Q: What surface does the binder cover on this target, a Weaselvirus tail assembly chaperone?
Target sequence: MIKVSEVAEEVRRLAKASPYFQYEAPGDSCKYLEEKDGERVGSCIVGQALVNLGLDKDTISKYEYESAYAVLQETCEVDSMTLLEWVDFVQDEQDAGRPWENCVFLADIKRSEDEY
Starting binder sequence: DEDLTIEELEEKIEKLANAIVEAGDFMAYQYKQNGMSDEEEEEYEELKEMAYEQLKILKAKLKKKAKKEKQ

This is the structural model for those sequences.
Amino acid sequence: MIKVSEVAEEVRRLAKASPYFQYEAPGDSCKYLEEKDGERVGSCIVGQALVNLGLDKDTISKYEYESAYAVLQETCEVDSMTLLEWVDFVQDEQDAGRPWENCVFLADIKRSEDEY
Amino acid sequence: DEDLTIEELEEKIEKLANAIVEAGDFMAYQYKQNGMSDEEEEEYEELKEMAYEQLKILKAKLKKKAKKEKQ
Repeated sequence: MIKVSEVAEEVRRLAKASPYFQYEAPGDSCKYLEEKDGERVGSCIVGQALVNLGLDKDTISKYEYESAYAVLQETCEVDSMTLLEWVDFVQDEQDAGRPWENCVFLADIKRSEDEY
Repeated sequence: DEDLTIEELEEKIEKLANAIVEAGDFMAYQYKQNGMSDEEEEEYEELKEMAYEQLKILKAKLKKKAKKEKQ
């Protein structure tokens, strides 16, 4: 079973690989999957992370209108509530159009405040 | 410097974090509109790493001061 800590690590890796990328959410929230050349692929940063970690795409599609918090609670082992909230925060900032490096940076700042 | 209050450290951290976000927003905009040379990107990455290191230092000072005053 995929761990939330593994999802967070993959999200960080994706953001580091494309730090200036600004995701264009369709409407008010992201889509986890999109179709490219007849194949379903990860779309938003969380969707890409889940696909890259091997979560079944049919399972992912059941949650297309749910928050990352909800999706991860239902589909992953929650080995850290702090990291669950971290991933959810990254998704929120991504959906607001922030560059991915800023999404991760702001999420890191918020997490360190909780440890203060 | 070492005499900063918790409030002063928090203010410095907030200002530095905001500057980092603003720089990242600007660089993403610049990249999208004009692209960046390898040299421009490297310069930004160096400045960003310096800012991250300073932020780490400030947060460590805050943590030590907060722990000391809590006890």

A: The 71-residue minibinder lays two helices across a helical stretch of the target, including E101, N102, F105, L106 and S112, and loop residues such as Y20, P99 and Y116. All structures and binding outcomes here are computed, not measured. Each design is compared with the incumbent, the best so far.

Q: If we introduce Y31Q into the binder, should we expect improvement?

A: No, expect a decline. Y31, in the first helix, packs against target Y20. Glutamine still reaches that ring, but its polar amide may suit it less well. The starting binder stays the incumbent.

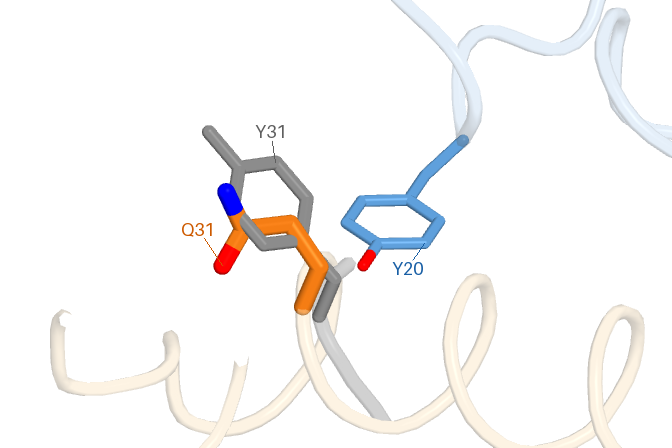
Y31Q beside target Y20, with the old side chain gray, the new one orange and target residues blue. Dashes in these pictures mark polar contacts in a single prediction; the text counts only contacts that most of the models share.

Q: Does E53A give the target a stronger partner?

A: No, a predicted equivalent. Neither side chain at this second-helix position keeps in touch with the target, so the charge appears dispensable.

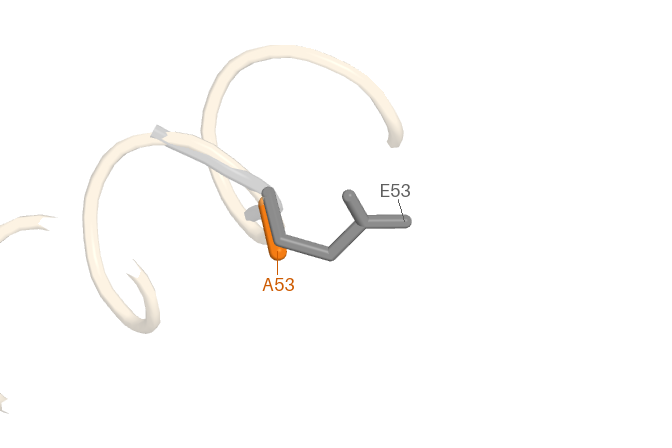
E53A, with no target residue close enough to draw.

Q: Is the A17V version a better binder?

A: Yes, it is predicted to be better, and becomes the incumbent. Both residues, in the first helix, rest on target F105, but valine offers more nonpolar surface and probably fits more snugly. Binder K48 also gains packing against target E101.

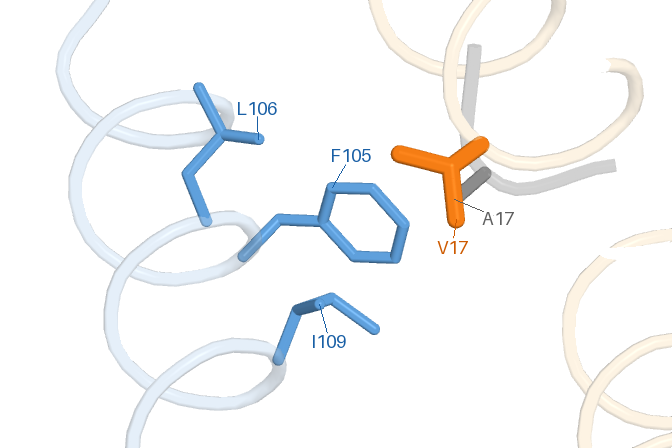
A17V with target F105, L106 and I109.

Q: Tell me whether V21Q affects binding.

A: It seems to: predicted binding weakens sharply. V21, in the first helix, lies against target F105 and L106 and makes a backbone hydrogen bond to N102. Glutamine yields no reliable bound structure, perhaps because a longer, polar side chain fits this hydrophobic spot badly.

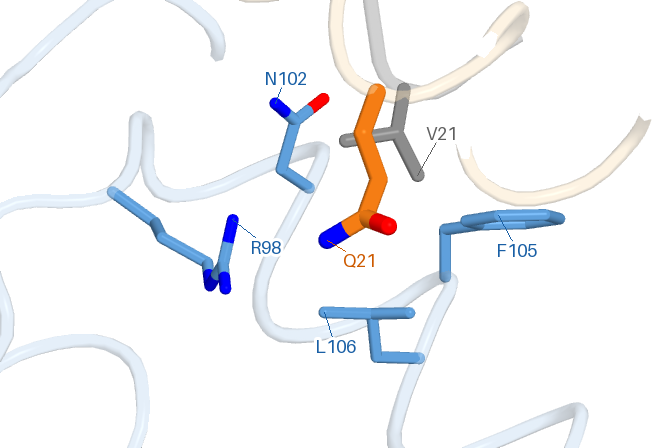
V21Q with target R98, N102, F105 and L106.

Q: Should we expect M36G to help?

A: No, expect no meaningful change. M36, in the loop between the helices, leans on target Y20. Glycine gives up that contact, which appears to contribute little.

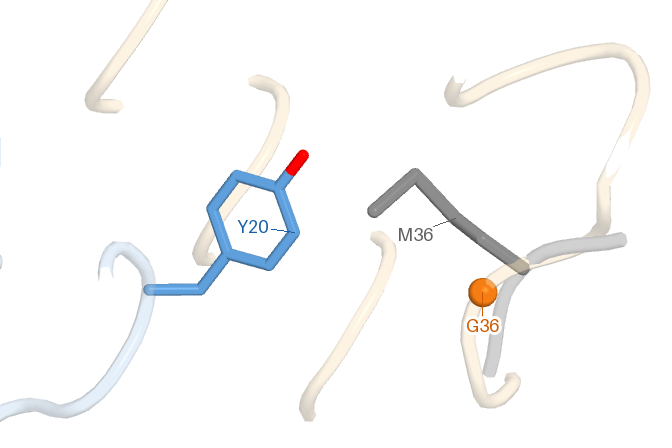
M36G with target Y20.

Q: Would K63W make a stronger partner?

A: No, an equivalent one in the predictions. Lysine and tryptophan both lie against target Y116 from late in the second helix, and the large ring brings no evident advantage.

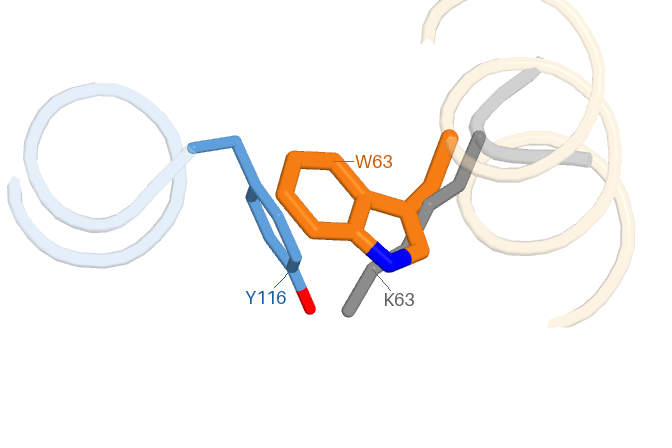
K63W with target Y116.

Q: Is the Y31V version better than the incumbent?

A: No, they are predicted to be on par. Valine keeps the packing on target Y20, while binder D25 gains a salt bridge to target R98 and binder E45 a hydrogen bond to Y20. Given glutamine's decline, nonpolar character may matter more here than a ring, although that design lacks A17V.

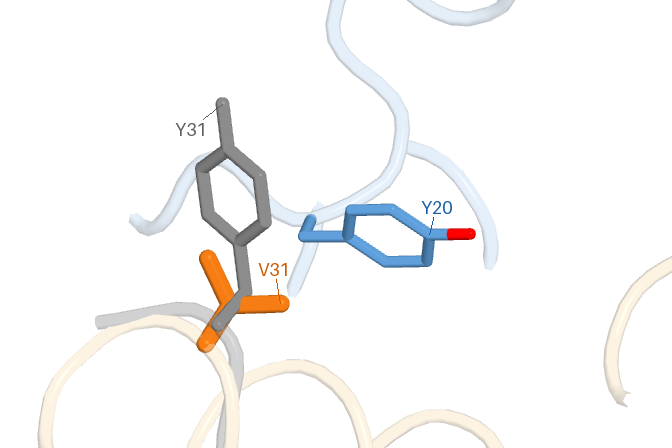
Y31V with target Y20.

Q: Does E45D affect binding?

A: It doesn't appear to in the predictions. E45, in the second helix, sits near the similarly charged target E101. The shorter aspartate withdraws from the target, but any relief from repulsion brings no clear benefit.

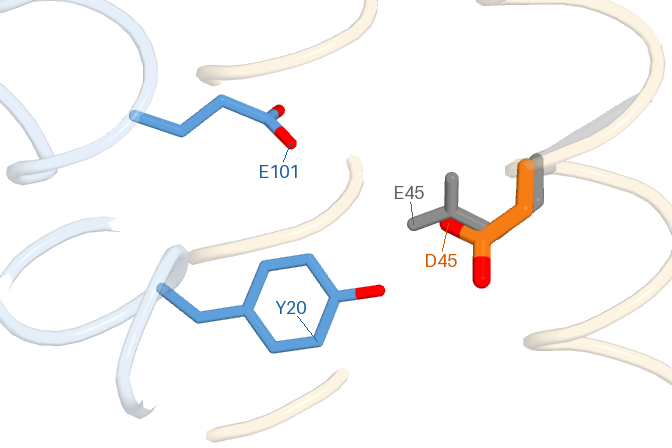
E45D with target Y20 and E101.

Q: If we introduce L55K, should the binder improve?

A: No, expect a steep decline. L55, in the second helix, presses on target F105. With lysine, the complex has no dependable modelled arrangement, plausibly because burying a charge in this hydrophobic cluster is costly.

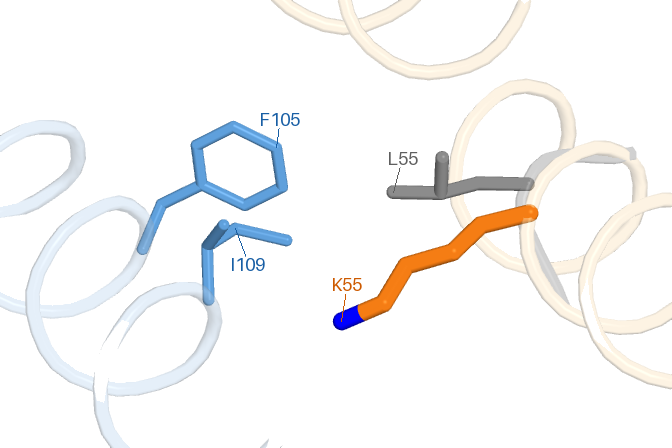
L55K laid onto the earlier design's pose, with target F105 and I109.

Q: Does the target get a stronger partner with K59V?

A: No, a computed equivalent. K59, in the second helix, hydrogen-bonds to target S112. Valine cannot, and makes no lasting contact instead, so that bond seems expendable.

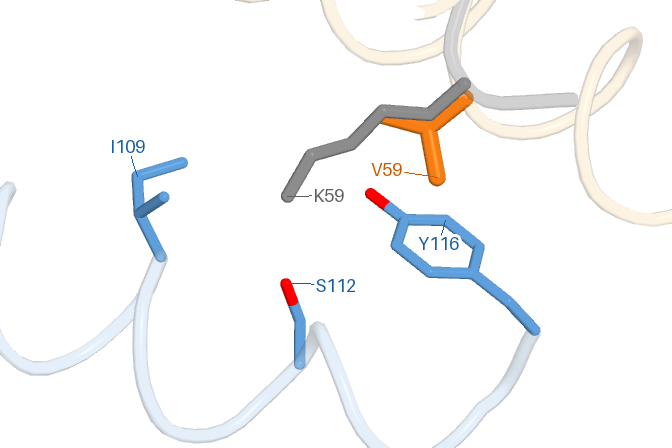
K59V with target I109, S112 and Y116.

Q: Does V21A make a better binder?

A: No, a much poorer one is predicted. Alanine keeps the backbone bond to target N102 and the L106 contact, but loses F105. Binder V17 also leaves F105, and binder Y44 lets go of target E101. New contacts from binder D25 to target R98 and binder K32 to target Q22 do not compensate. With both alanine and glutamine faring badly, the site seems to need valine's size and hydrophobicity.

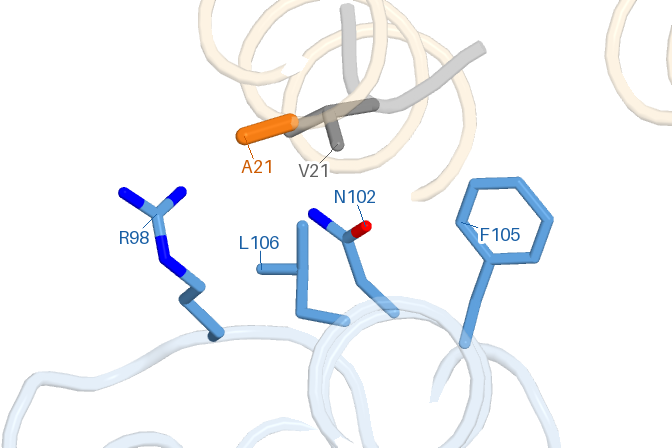
V21A with target R98, N102, F105 and L106.

Q: Tell me whether E45M changes binding.

A: It doesn't appear to change predicted binding. Methionine removes the negative charge near target E101 but finds no stable contact, and binder K48 loses its packing on E101. As with aspartate, that apparent repulsion seems unimportant.

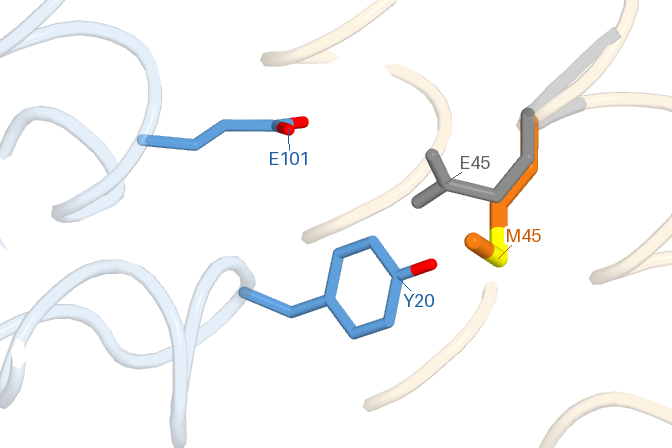
E45M with target Y20 and E101.

Q: Should we expect improvement from Y44Q?

A: No, expect a decline. Y44, in the second helix, packs against target Y20 and E101 and hydrogen-bonds to E101. Glutamine only grazes Y20, probably lacking the reach and flat surface to bridge them.

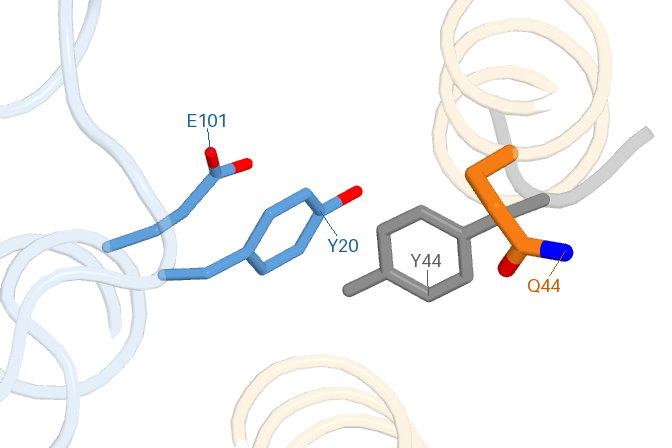
Y44Q with target Y20 and E101.

Q: Is A28V a stronger partner for the target?

A: No, a far weaker one is predicted. A28, in the first helix, nestles against target Y20 and P99. Valine leaves the binder without a convincing placement, which suggests there is no room for its branches.

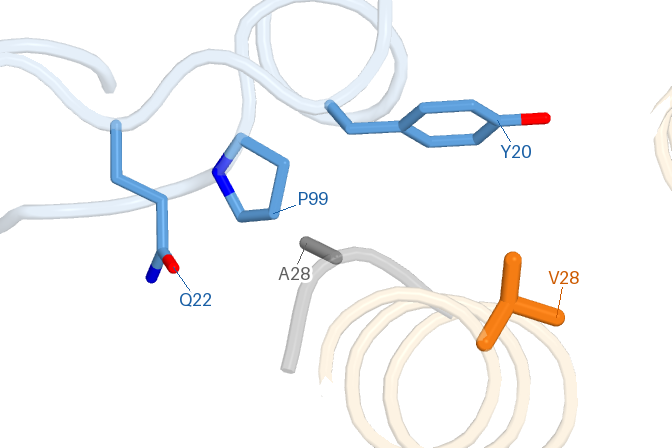
A28V laid onto the earlier design's pose, with target Y20, Q22 and P99.

Q: Is the E41I version the better binder?

A: Yes, by a wide predicted margin, so E41I joins A17V in the incumbent. Both side chains, early in the second helix, merely brush target Y20. Binder D25 gains a salt bridge to target R98 and binder E45 a hydrogen bond to Y20, while binder M36 and K48 lose packing on Y20 and E101, respectively. The same gains accompany Y31V without benefit, so the contacts do not explain this result.

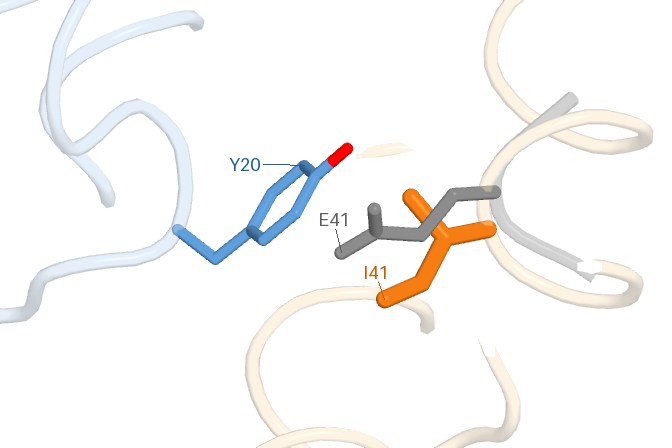
E41I with target Y20.

Q: Does K70R affect binding?

A: It doesn't appear to in the predictions. This replacement near the binder's C-terminus keeps the positive charge, and neither residue engages the target consistently.

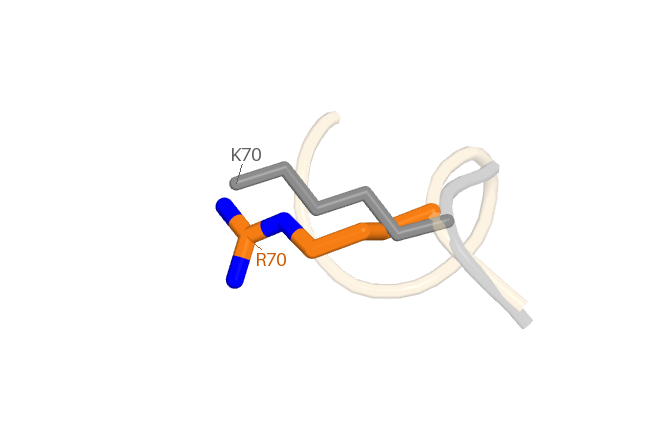
K70R, with no target residue near enough to draw.

Q: Which design comes out best overall?

A: A17V+E41I, with a confidently modelled interface and far better predicted binding than the start.
Final binder sequence: DEDLTIEELEEKIEKLVNAIVEAGDFMAYQYKQNGMSDEEIEEYEELKEMAYEQLKILKAKLKKKAKKEKQ

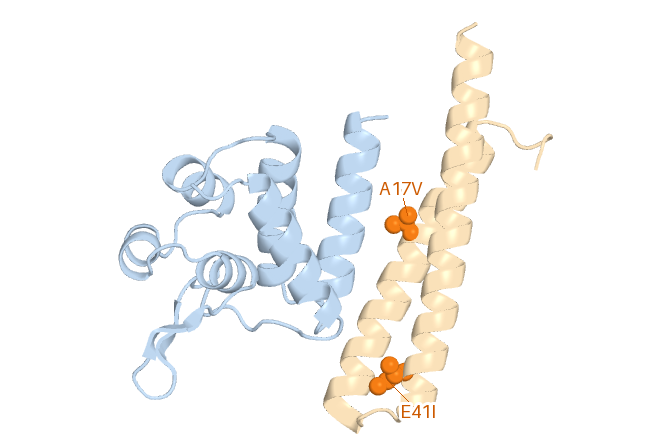
The final complex, target pale blue and binder pale orange, with the A17V and E41I side chains as orange spheres.

Q: What does this target want from a binder?

A: The predictions favor a close hydrophobic fit around target F105, supplied by binder V17, I20, V21, Y52 and L55. Valine is preferred to alanine at 17, where it also reaches target I109 in the final model. At 21 they favor keeping valine, and at 55 leucine over a charged lysine.

Around target Y20, they favor tiny alanine at binder position 28, tyrosine or valine at 31, and tyrosine at 44 to bridge to target E101. Isoleucine is strongly preferred to glutamate at 41, for reasons that remain unclear. Salt bridges from binder D25, K32 and K48 to target R98, E24 and E101 complete the modelled interface, though no replacement tests them directly.

The replacements at binder positions 36, 45, 53, 59, 63 and 70 make little predicted difference. The predictions argue against polar or charged side chains in the F105 cluster, shrinking 21, enlarging 28, and glutamine at 31 or 44.